# A nanobody against a Dyadobacter DUF86 protein

How can a nanobody grip a surface where oily side chains sit beside charged ones? Covering nonpolar groups releases water and favors association, but burying a charge without a partner is costly. The site on this DUF86 domain-containing protein from Dyadobacter posed that problem, with hydrophobic and charged residues on its helices and aromatic residues in a loop.

None of these binders was made or tested, and all structures and binding effects were computed.

Target sequence, possibly a single domain: MKNNLGDPERLAHILEAIENIEMFLQNMDFAEFEISKLHLSATERQLEIIGEATASISSDTKLKFPEIEWQPIKRFRNIIAHEYFGVSTQILWGVVRKELPTLKLQIQNAIDHLNR

Starting nanobody: QVQLQESGGGTVQPGGSLKLSCSAAPEPTIIIYGMGWFRQAPGQEREFVAGINFGDGKTYYADSVKGRFTISRDNAMNAVYLQMNSVKAEDTAVYYCAALAKRRGGGLFNLEVYWGQGTQVTVSS

Structure prediction before any mutation:
Amino acid sequence: MKNNLGDPERLAHILEAIENIEMFLQNMDFAEFEISKLHLSATERQLEIIGEATASISSDTKLKFPEIEWQPIKRFRNIIAHEYFGVSTQILWGVVRKELPTLKLQIQNAIDHLNR
Amino acid sequence: QVQLQESGGGTVQPGGSLKLSCSAAPEPTIIIYGMGWFRQAPGQEREFVAGINFGDGKTYYADSVKGRFTISRDNAMNAVYLQMNSVKAEDTAVYYCAALAKRRGGGLFNLEVYWGQGTQVTVSS
Repeated sequence: MKNNLGDPERLAHILEAIENIEMFLQNMDFAEFEISKLHLSATERQLEIIGEATASISSDTKLKFPEIEWQPIKRFRNIIAHEYFGVSTQILWGVVRKELPTLKLQIQNAIDHLNR
Repeated sequence: QVQLQESGGGTVQPGGSLKLSCSAAPEPTIIIYGMGWFRQAPGQEREFVAGINFGDGKTYYADSVKGRFTISRDNAMNAVYLQMNSVKAEDTAVYYCAALAKRRGGGLFNLEVYWGQGTQVTVSS
């Protein structure tokens, strides 16, 4: 049974994974991202780590921060792990550029809250 | 949700051809990002066959079917087809249509896969 004692560390792992993606893609545009197996694989791995860490967060913490899309983020790793018909480089780029900035702020807020 | 209905399955001789169809009936608030075909033979895991991205029209194929199968989409945007040529005994399976979709207004983390009920393809003499 999962408990909330390790949740600050799990949240820190999510934050670290987001920051890694930011570092990997610094000064990169979509055209460069689309053709780079290295950056594609690195980004996919970090998104999987985010999903894995999300799955480990306790229900108590999830209830405190309902603005975070816990279940969709957990499930999304299954989508990226199977690069079938629907996960294009465009979708991965969209997640990184449009979704992760908001998630990063939400995770940072949760960490700050739990450390008080 | 997305309702998917496959058709066109049946028995075909080795070396022959068969065309599968899948129609989609998404709820008005659902956006489909891609559709494709998977298959499952008895005792095997479900495996990818072919897919088409609805945004850019790019097609994708499993190595085992490249050059033999072709996925295409109706320009009316609610149906996809799998043209199966030069079929082999190993192509015998239940073929499932699948759609990658999400509800309008949701973020990209809300993408989900929807499945049809499957249609049997049997390759035999």

Numbering is sequential along each chain, rather than by an antibody scheme. Every swap was made in the binder, and each round was compared with the baseline, the best design up to that point.

## Round 1: A98G

Ala98, in the binder's third binding loop (CDR3), rested against target Phe85. With A98G in place, the binder was predicted to bind about the same, so the baseline stayed. Glycine only grazed Phe85, and binder Lys58 lost its salt bridge to target Glu34. Neither contact appeared essential.

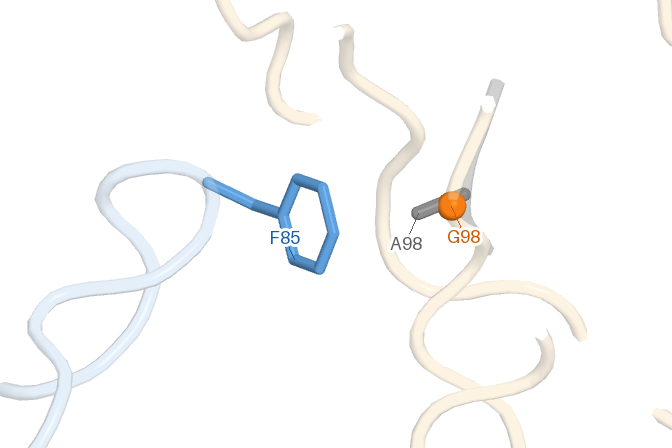
A98G beside target Phe85, with the old side chain gray, the new one orange and target residues blue. The close-ups each come from a single predicted structure, whose polar contacts are dashed; a bond that most other predictions lack is treated as absent in the text.

## Round 2: I52Y+G105S

Ile52 in CDR2 brushed target Phe85, while Gly105 in CDR3 had no lasting contact. The binder bearing I52Y+G105S outperformed the baseline in the predictions and replaced it. Neither new residue touched the target consistently, so the contacts did not explain the gain.

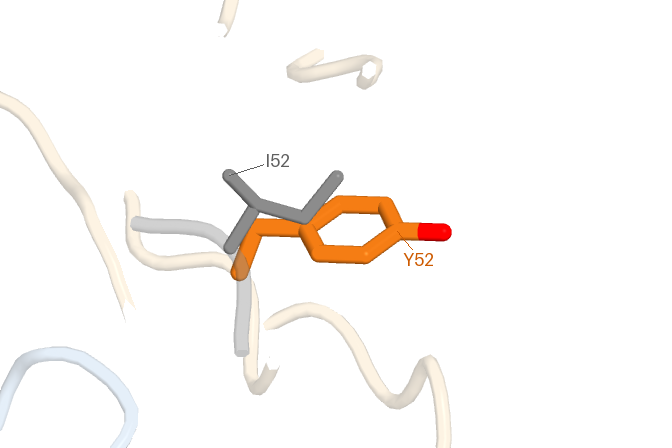
I52Y, with no target residue near enough to draw.

## Round 3: N53R+L111E+V113I

Asn53 in CDR2 grazed target Gly86 and Ser88. In CDR3, Leu111 lay against target Ile91 and Val113 against Phe85. The variant was predicted to bind far worse, with no reliable placement on the target. A charged glutamate facing nonpolar Ile91 was a plausible cause, though the swaps could not be separated.

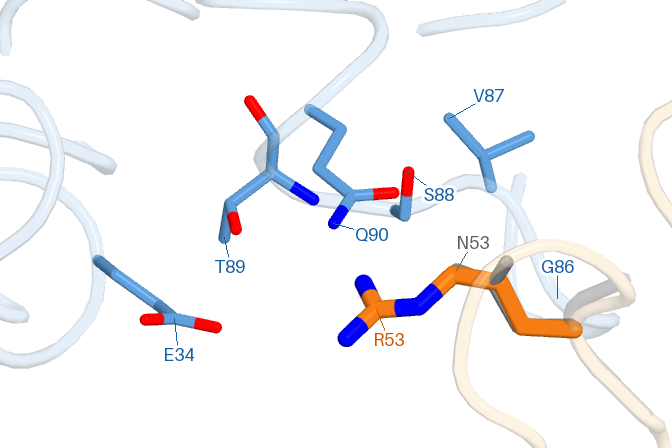
N53R, overlaid on the earlier design's pose, near target Glu34, Gly86, Ser88 and Gln90.

## Round 4: L100N+F109Y

Both positions were in CDR3. Binder Leu100 touched target Ile79 and Phe85, while Phe109 nestled among target Pro72, Ile73, Phe76, Val95, Glu99 and Leu103. With L100N+F109Y, predicted binding was far worse and the binding geometry became uncertain. Each swap brought a polar group into largely oily surroundings, so either could have been responsible.

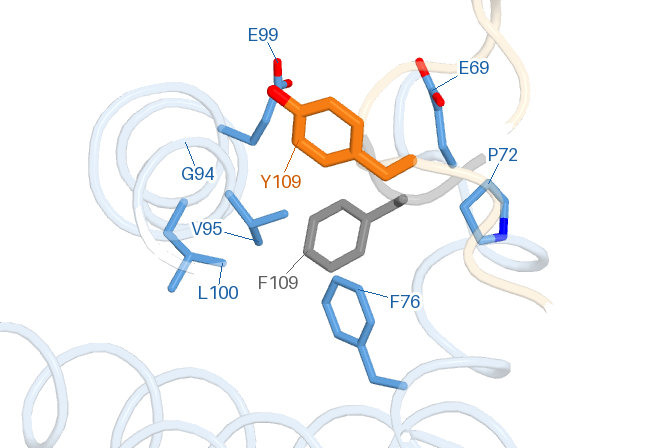
F109Y among target Pro72, Phe76, Val95 and Glu99.

## Round 5: Y60F+F109V

Tyr60 in CDR2 leaned on target Gly86, and Phe109 occupied its pocket between the helices. The binder bearing Y60F+F109V fell far below the baseline in predicted binding, and no dependable pose emerged. Valine was probably too short to fill the space of a phenyl ring, although losing the Tyr60 hydroxyl may also have mattered.

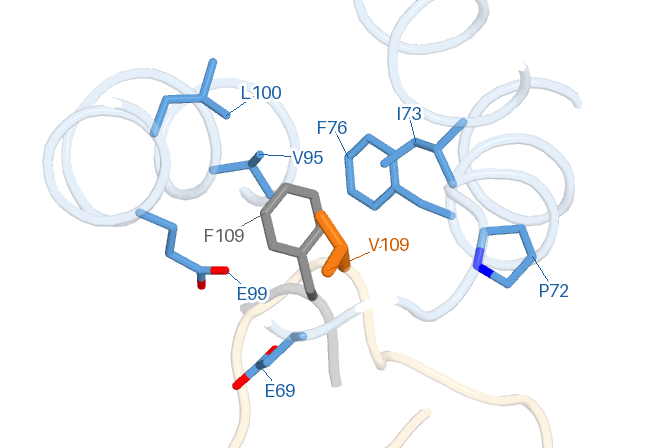
F109V among target Pro72, Ile73, Phe76 and Val95.

## Round 6: L108H+L111A

Leu108 in CDR3 covered target Gly94, Val95 and Glu99, and its backbone hydrogen-bonded to Glu99. Leu111 met target Ile91. The variant was expected to bind far worse and could not be positioned with confidence. Histidine is more polar than leucine and alanine much smaller, so together they likely weakened the hydrophobic cover over this helix.

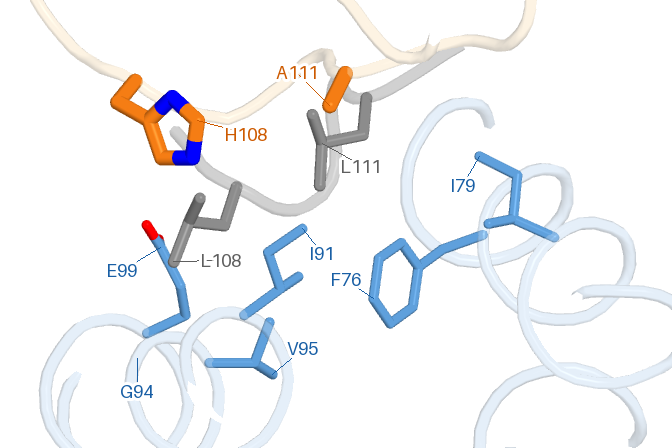
L108H+L111A, overlaid on the earlier design's pose, near target Ile91, Gly94, Val95 and Glu99.

## Round 7: G55T+Y60S+L108Q

Gly55 in CDR2 made no steady contact, Tyr60 touched target Gly86, and Leu108 lay over target Gly94, Val95 and Glu99. With these swaps, modelled binding was far worse, again without a trustworthy pose. Glutamine, like histidine, may have been too polar for position 108, but the CDR2 changes were also suspects.

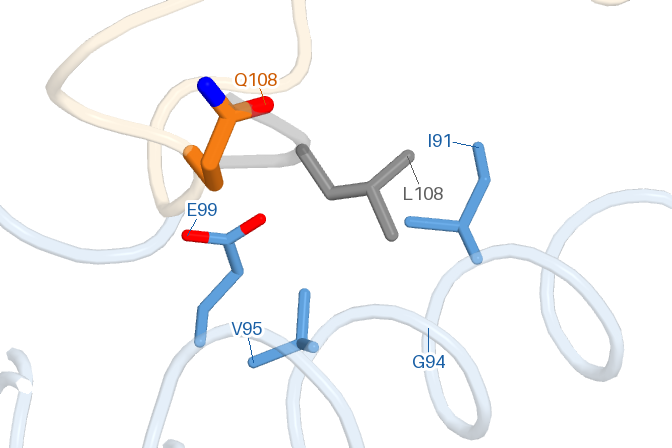
L108Q near target Ile91, Gly94, Val95 and Glu99.

## Round 8: G34A+A98N+V113I

In this baseline, neither Gly34 in CDR1 nor Ala98 touched the target steadily, while Val113 met target Phe85. The binder bearing all three swaps was predicted to outperform the baseline and took its place.

Ala34 now touched target Phe85, Asn98 lay against target Tyr84 and hydrogen-bonded to it, and Ile113 reached target Ile79 and Tyr84. Binder Leu100 also met Tyr84, although framework Phe38 lost Phe85. A closer fit around this aromatic loop probably helped, with no single swap able to claim the credit.

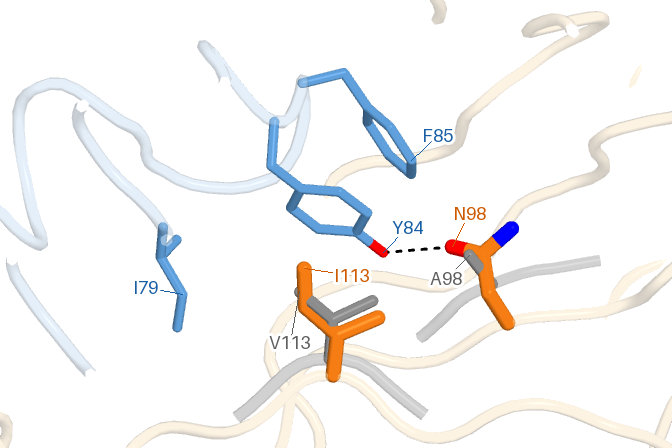
V113I and A98N beside target Ile79, Tyr84 and Phe85.

## Round 9: Y52I

Tyr52 only skimmed target Phe85. The Y52I variant was predicted to bind worse, so tyrosine stayed. Isoleucine skimmed Phe85 too, leaving the difference unexplained by contacts. This reversal did suggest that tyrosine had contributed to the gain in round 2.

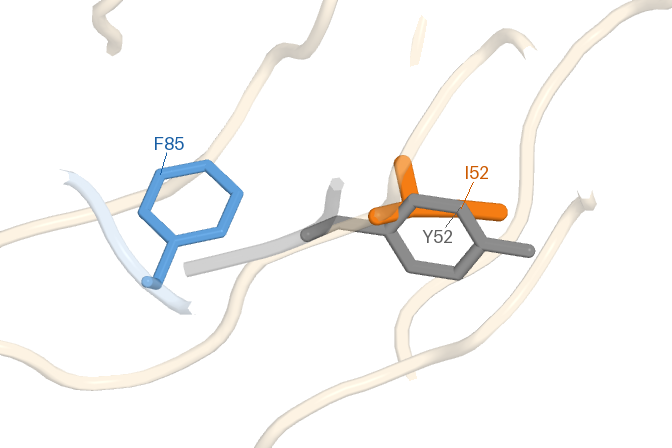
Y52I beside target Phe85.

## Round 10: N53G+F109V+L111K

Asn53 brushed target Gly86 and Ser88, Phe109 filled its pocket, now also touching the target's Leu100, and Leu111 rested on target Ile91. With these swaps, the binder was predicted to bind far worse and had no credible pose. Underfilling the pocket and placing a charge beside Ile91 both offered explanations, echoing rounds 5 and 3.

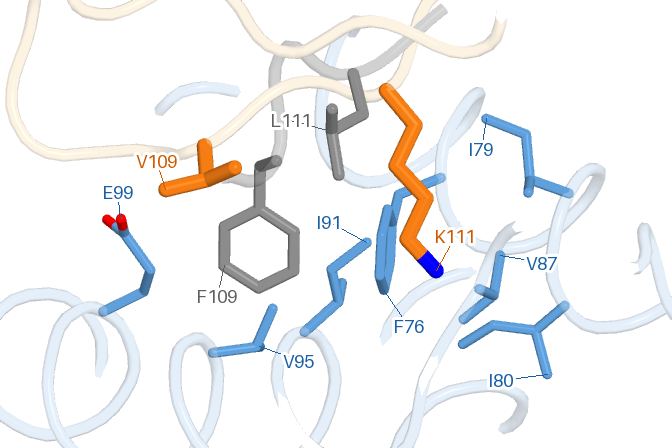
F109V and L111K, overlaid on the earlier design's pose, near target Phe76, Ile91 and Val95.

## Round 11: G106L

Gly106 in CDR3 had no persistent target contact. The binder bearing G106L surpassed the baseline in predicted binding and was carried forward. Leu106 made no steady contact either, but binder Phe38 regained target Phe85. Replacing a flexible glycine may have steadied the loop, an indirect effect that the contacts could not establish.

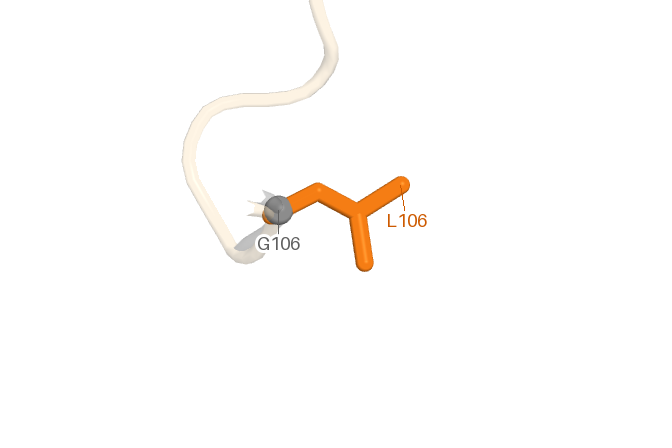
G106L, with no target residue within drawing distance.

## Round 12: G51A

Gly51 in CDR2 lay at the edge of contact with target Phe85. The G51A variant was computed to bind far worse.

Alanine still hardly touched Phe85, but its surroundings shifted. Binder Ala34 lost Phe85, and binder Leu100 traded target Tyr84 and Gly86 for Ile79. The return of the salt bridge from binder Lys58 to target Glu34 did not compensate. There was apparently little room for even a methyl group.

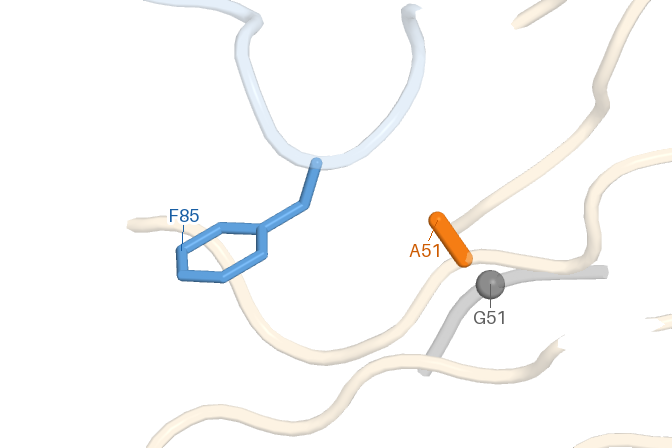
G51A beside target Phe85.

## Round 13: N98A+F109L+I113V

Asn98 hydrogen-bonded to target Tyr84, Phe109 filled the helical pocket, and Ile113 touched target Ile79 and Tyr84. With these swaps, predicted binding was far worse.

Leu109 kept target Phe76, Val95 and Glu99 but no longer reached Pro72, Ile73, Leu100 or Leu103. Ala98 touched target Phe85 in place of the Tyr84 bond, and Val113 lost Ile79. Binder Leu100 moved from Tyr84 to Ile79 and Phe85, while Leu108 stopped packing against Glu99. The pocket and the loop contacts had both eroded, and either could explain the drop.

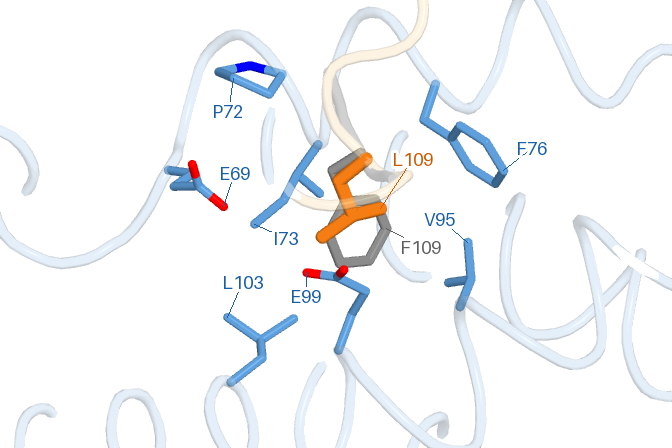
F109L among target Pro72, Ile73, Phe76, Val95 and Leu103.

## Round 14: I30F+G57N

Neither Ile30 in CDR1 nor Gly57 in CDR2 held onto the target. The binder bearing I30F+G57N performed like the baseline in the predictions and was not kept. The new residues also made no lasting contact, which probably explained the tolerance.

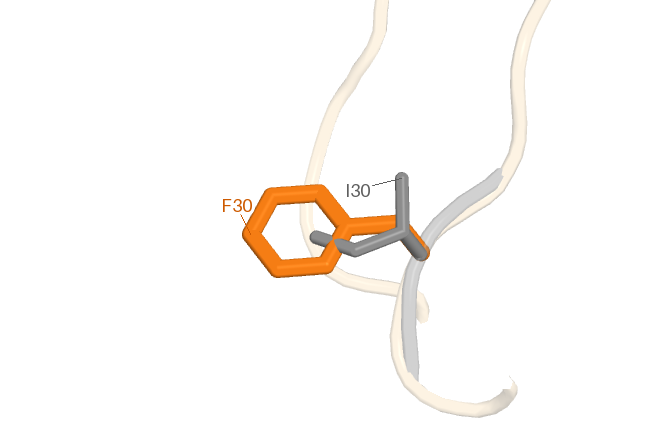
I30F, with no target residue close enough to show.

## Round 15: F54W

Phe54 in CDR2 had no regular target contact. The F54W variant was predicted to bind about as well, leaving the baseline unchanged. Trp54 stayed clear too, but binder Asn53 gained hydrogen bonds to the backbone of target Phe85 and Gly86, and the Gly55 backbone bonded to target Gln90. Such bonds may merely have replaced bonds to water.

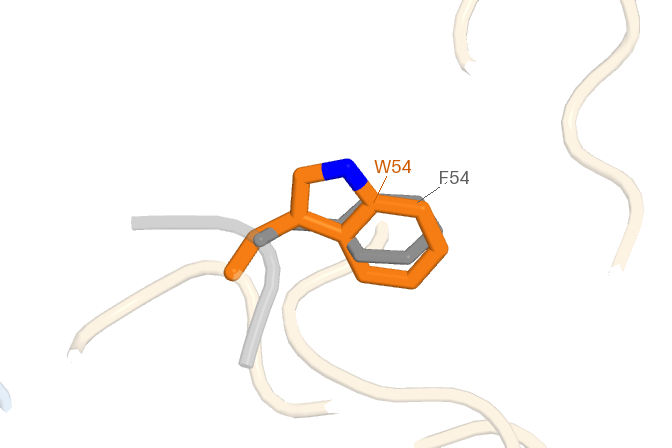
F54W, with no target residue nearby to draw.

## Round 16: N53G+F54W

Asn53 lightly touched target Gly86 and Ser88, while Phe54 had no steady partner. With N53G+F54W, the binder was expected to bind worse. Neither new residue held a contact, and binder Phe38 lost target Phe85, although Lys58 regained its salt bridge to target Glu34. Since F54W alone was neutral, N53G was the likely cause, perhaps by loosening CDR2.

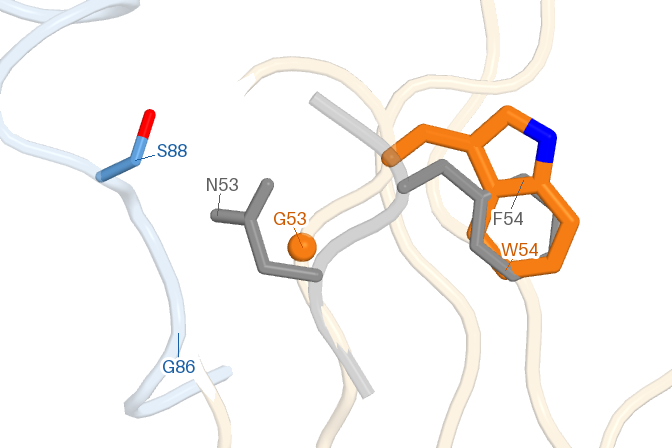
N53G+F54W near target Gly86 and Ser88.

## Round 17: I30F+F54W+G57N

Ile30, Phe54 and Gly57 all lacked steady target contacts. The binder bearing the three swaps roughly matched the baseline in predicted binding and was not adopted. The new side chains stayed off the target, and the hydrogen bonds of round 15 reappeared, again without evident benefit.

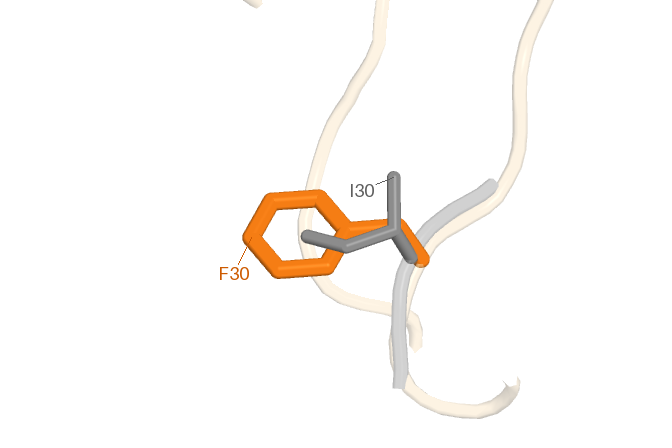
I30F in the triple variant, with no target residue near enough to draw.

## What this target wants from a binder

The best design came from round 11 and carried G34A+I52Y+A98N+G105S+G106L+V113I. It was predicted to bind far better than the start, with a confidently modelled interface.

Final nanobody: QVQLQESGGGTVQPGGSLKLSCSAAPEPTIIIYAMGWFRQAPGQEREFVAGYNFGDGKTYYADSVKGRFTISRDNAMNAVYLQMNSVKAEDTAVYYCNALAKRRSLGLFNLEIYWGQGTQVTVSS

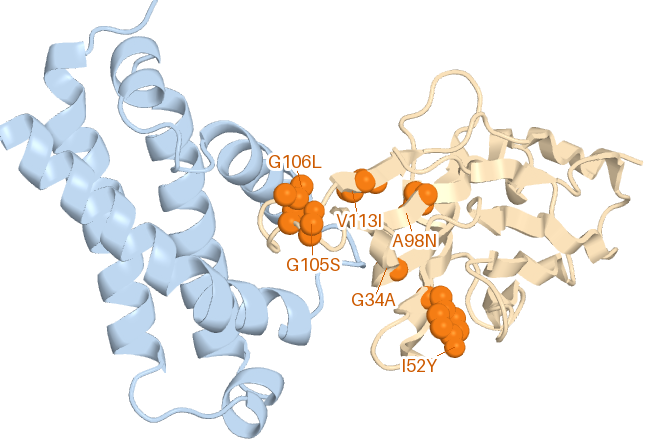
The final complex, with the target pale blue, the binder pale orange and side chains differing from the start as orange spheres.

On the target's helices, the predictions favored binder Phe109 in the pocket around target Phe76 and Val95, flanked by Leu108 on Val95 and Leu111 on Ile91. Every variant that made these residues smaller or more polar fared far worse, though always with other swaps present. Binder Asn110 and Glu112 supplied polar partners for target Glu69 and Arg75, and Tyr33 touched Ile91, but none was varied.

Around target Tyr84 and Phe85, the predictions favored close nonpolar packing from binder Ala34, Phe38, Phe48, Tyr60, Leu100 and Ile113, with Asn98 hydrogen-bonding to Tyr84. They also favored Gly51, Tyr52, Asn53 and Leu106, despite little direct contact. The changes to avoid were added bulk at position 51, an underfilled pocket at 109 and charge facing target Ile91. Extra polar contacts at the rim brought no predicted gain.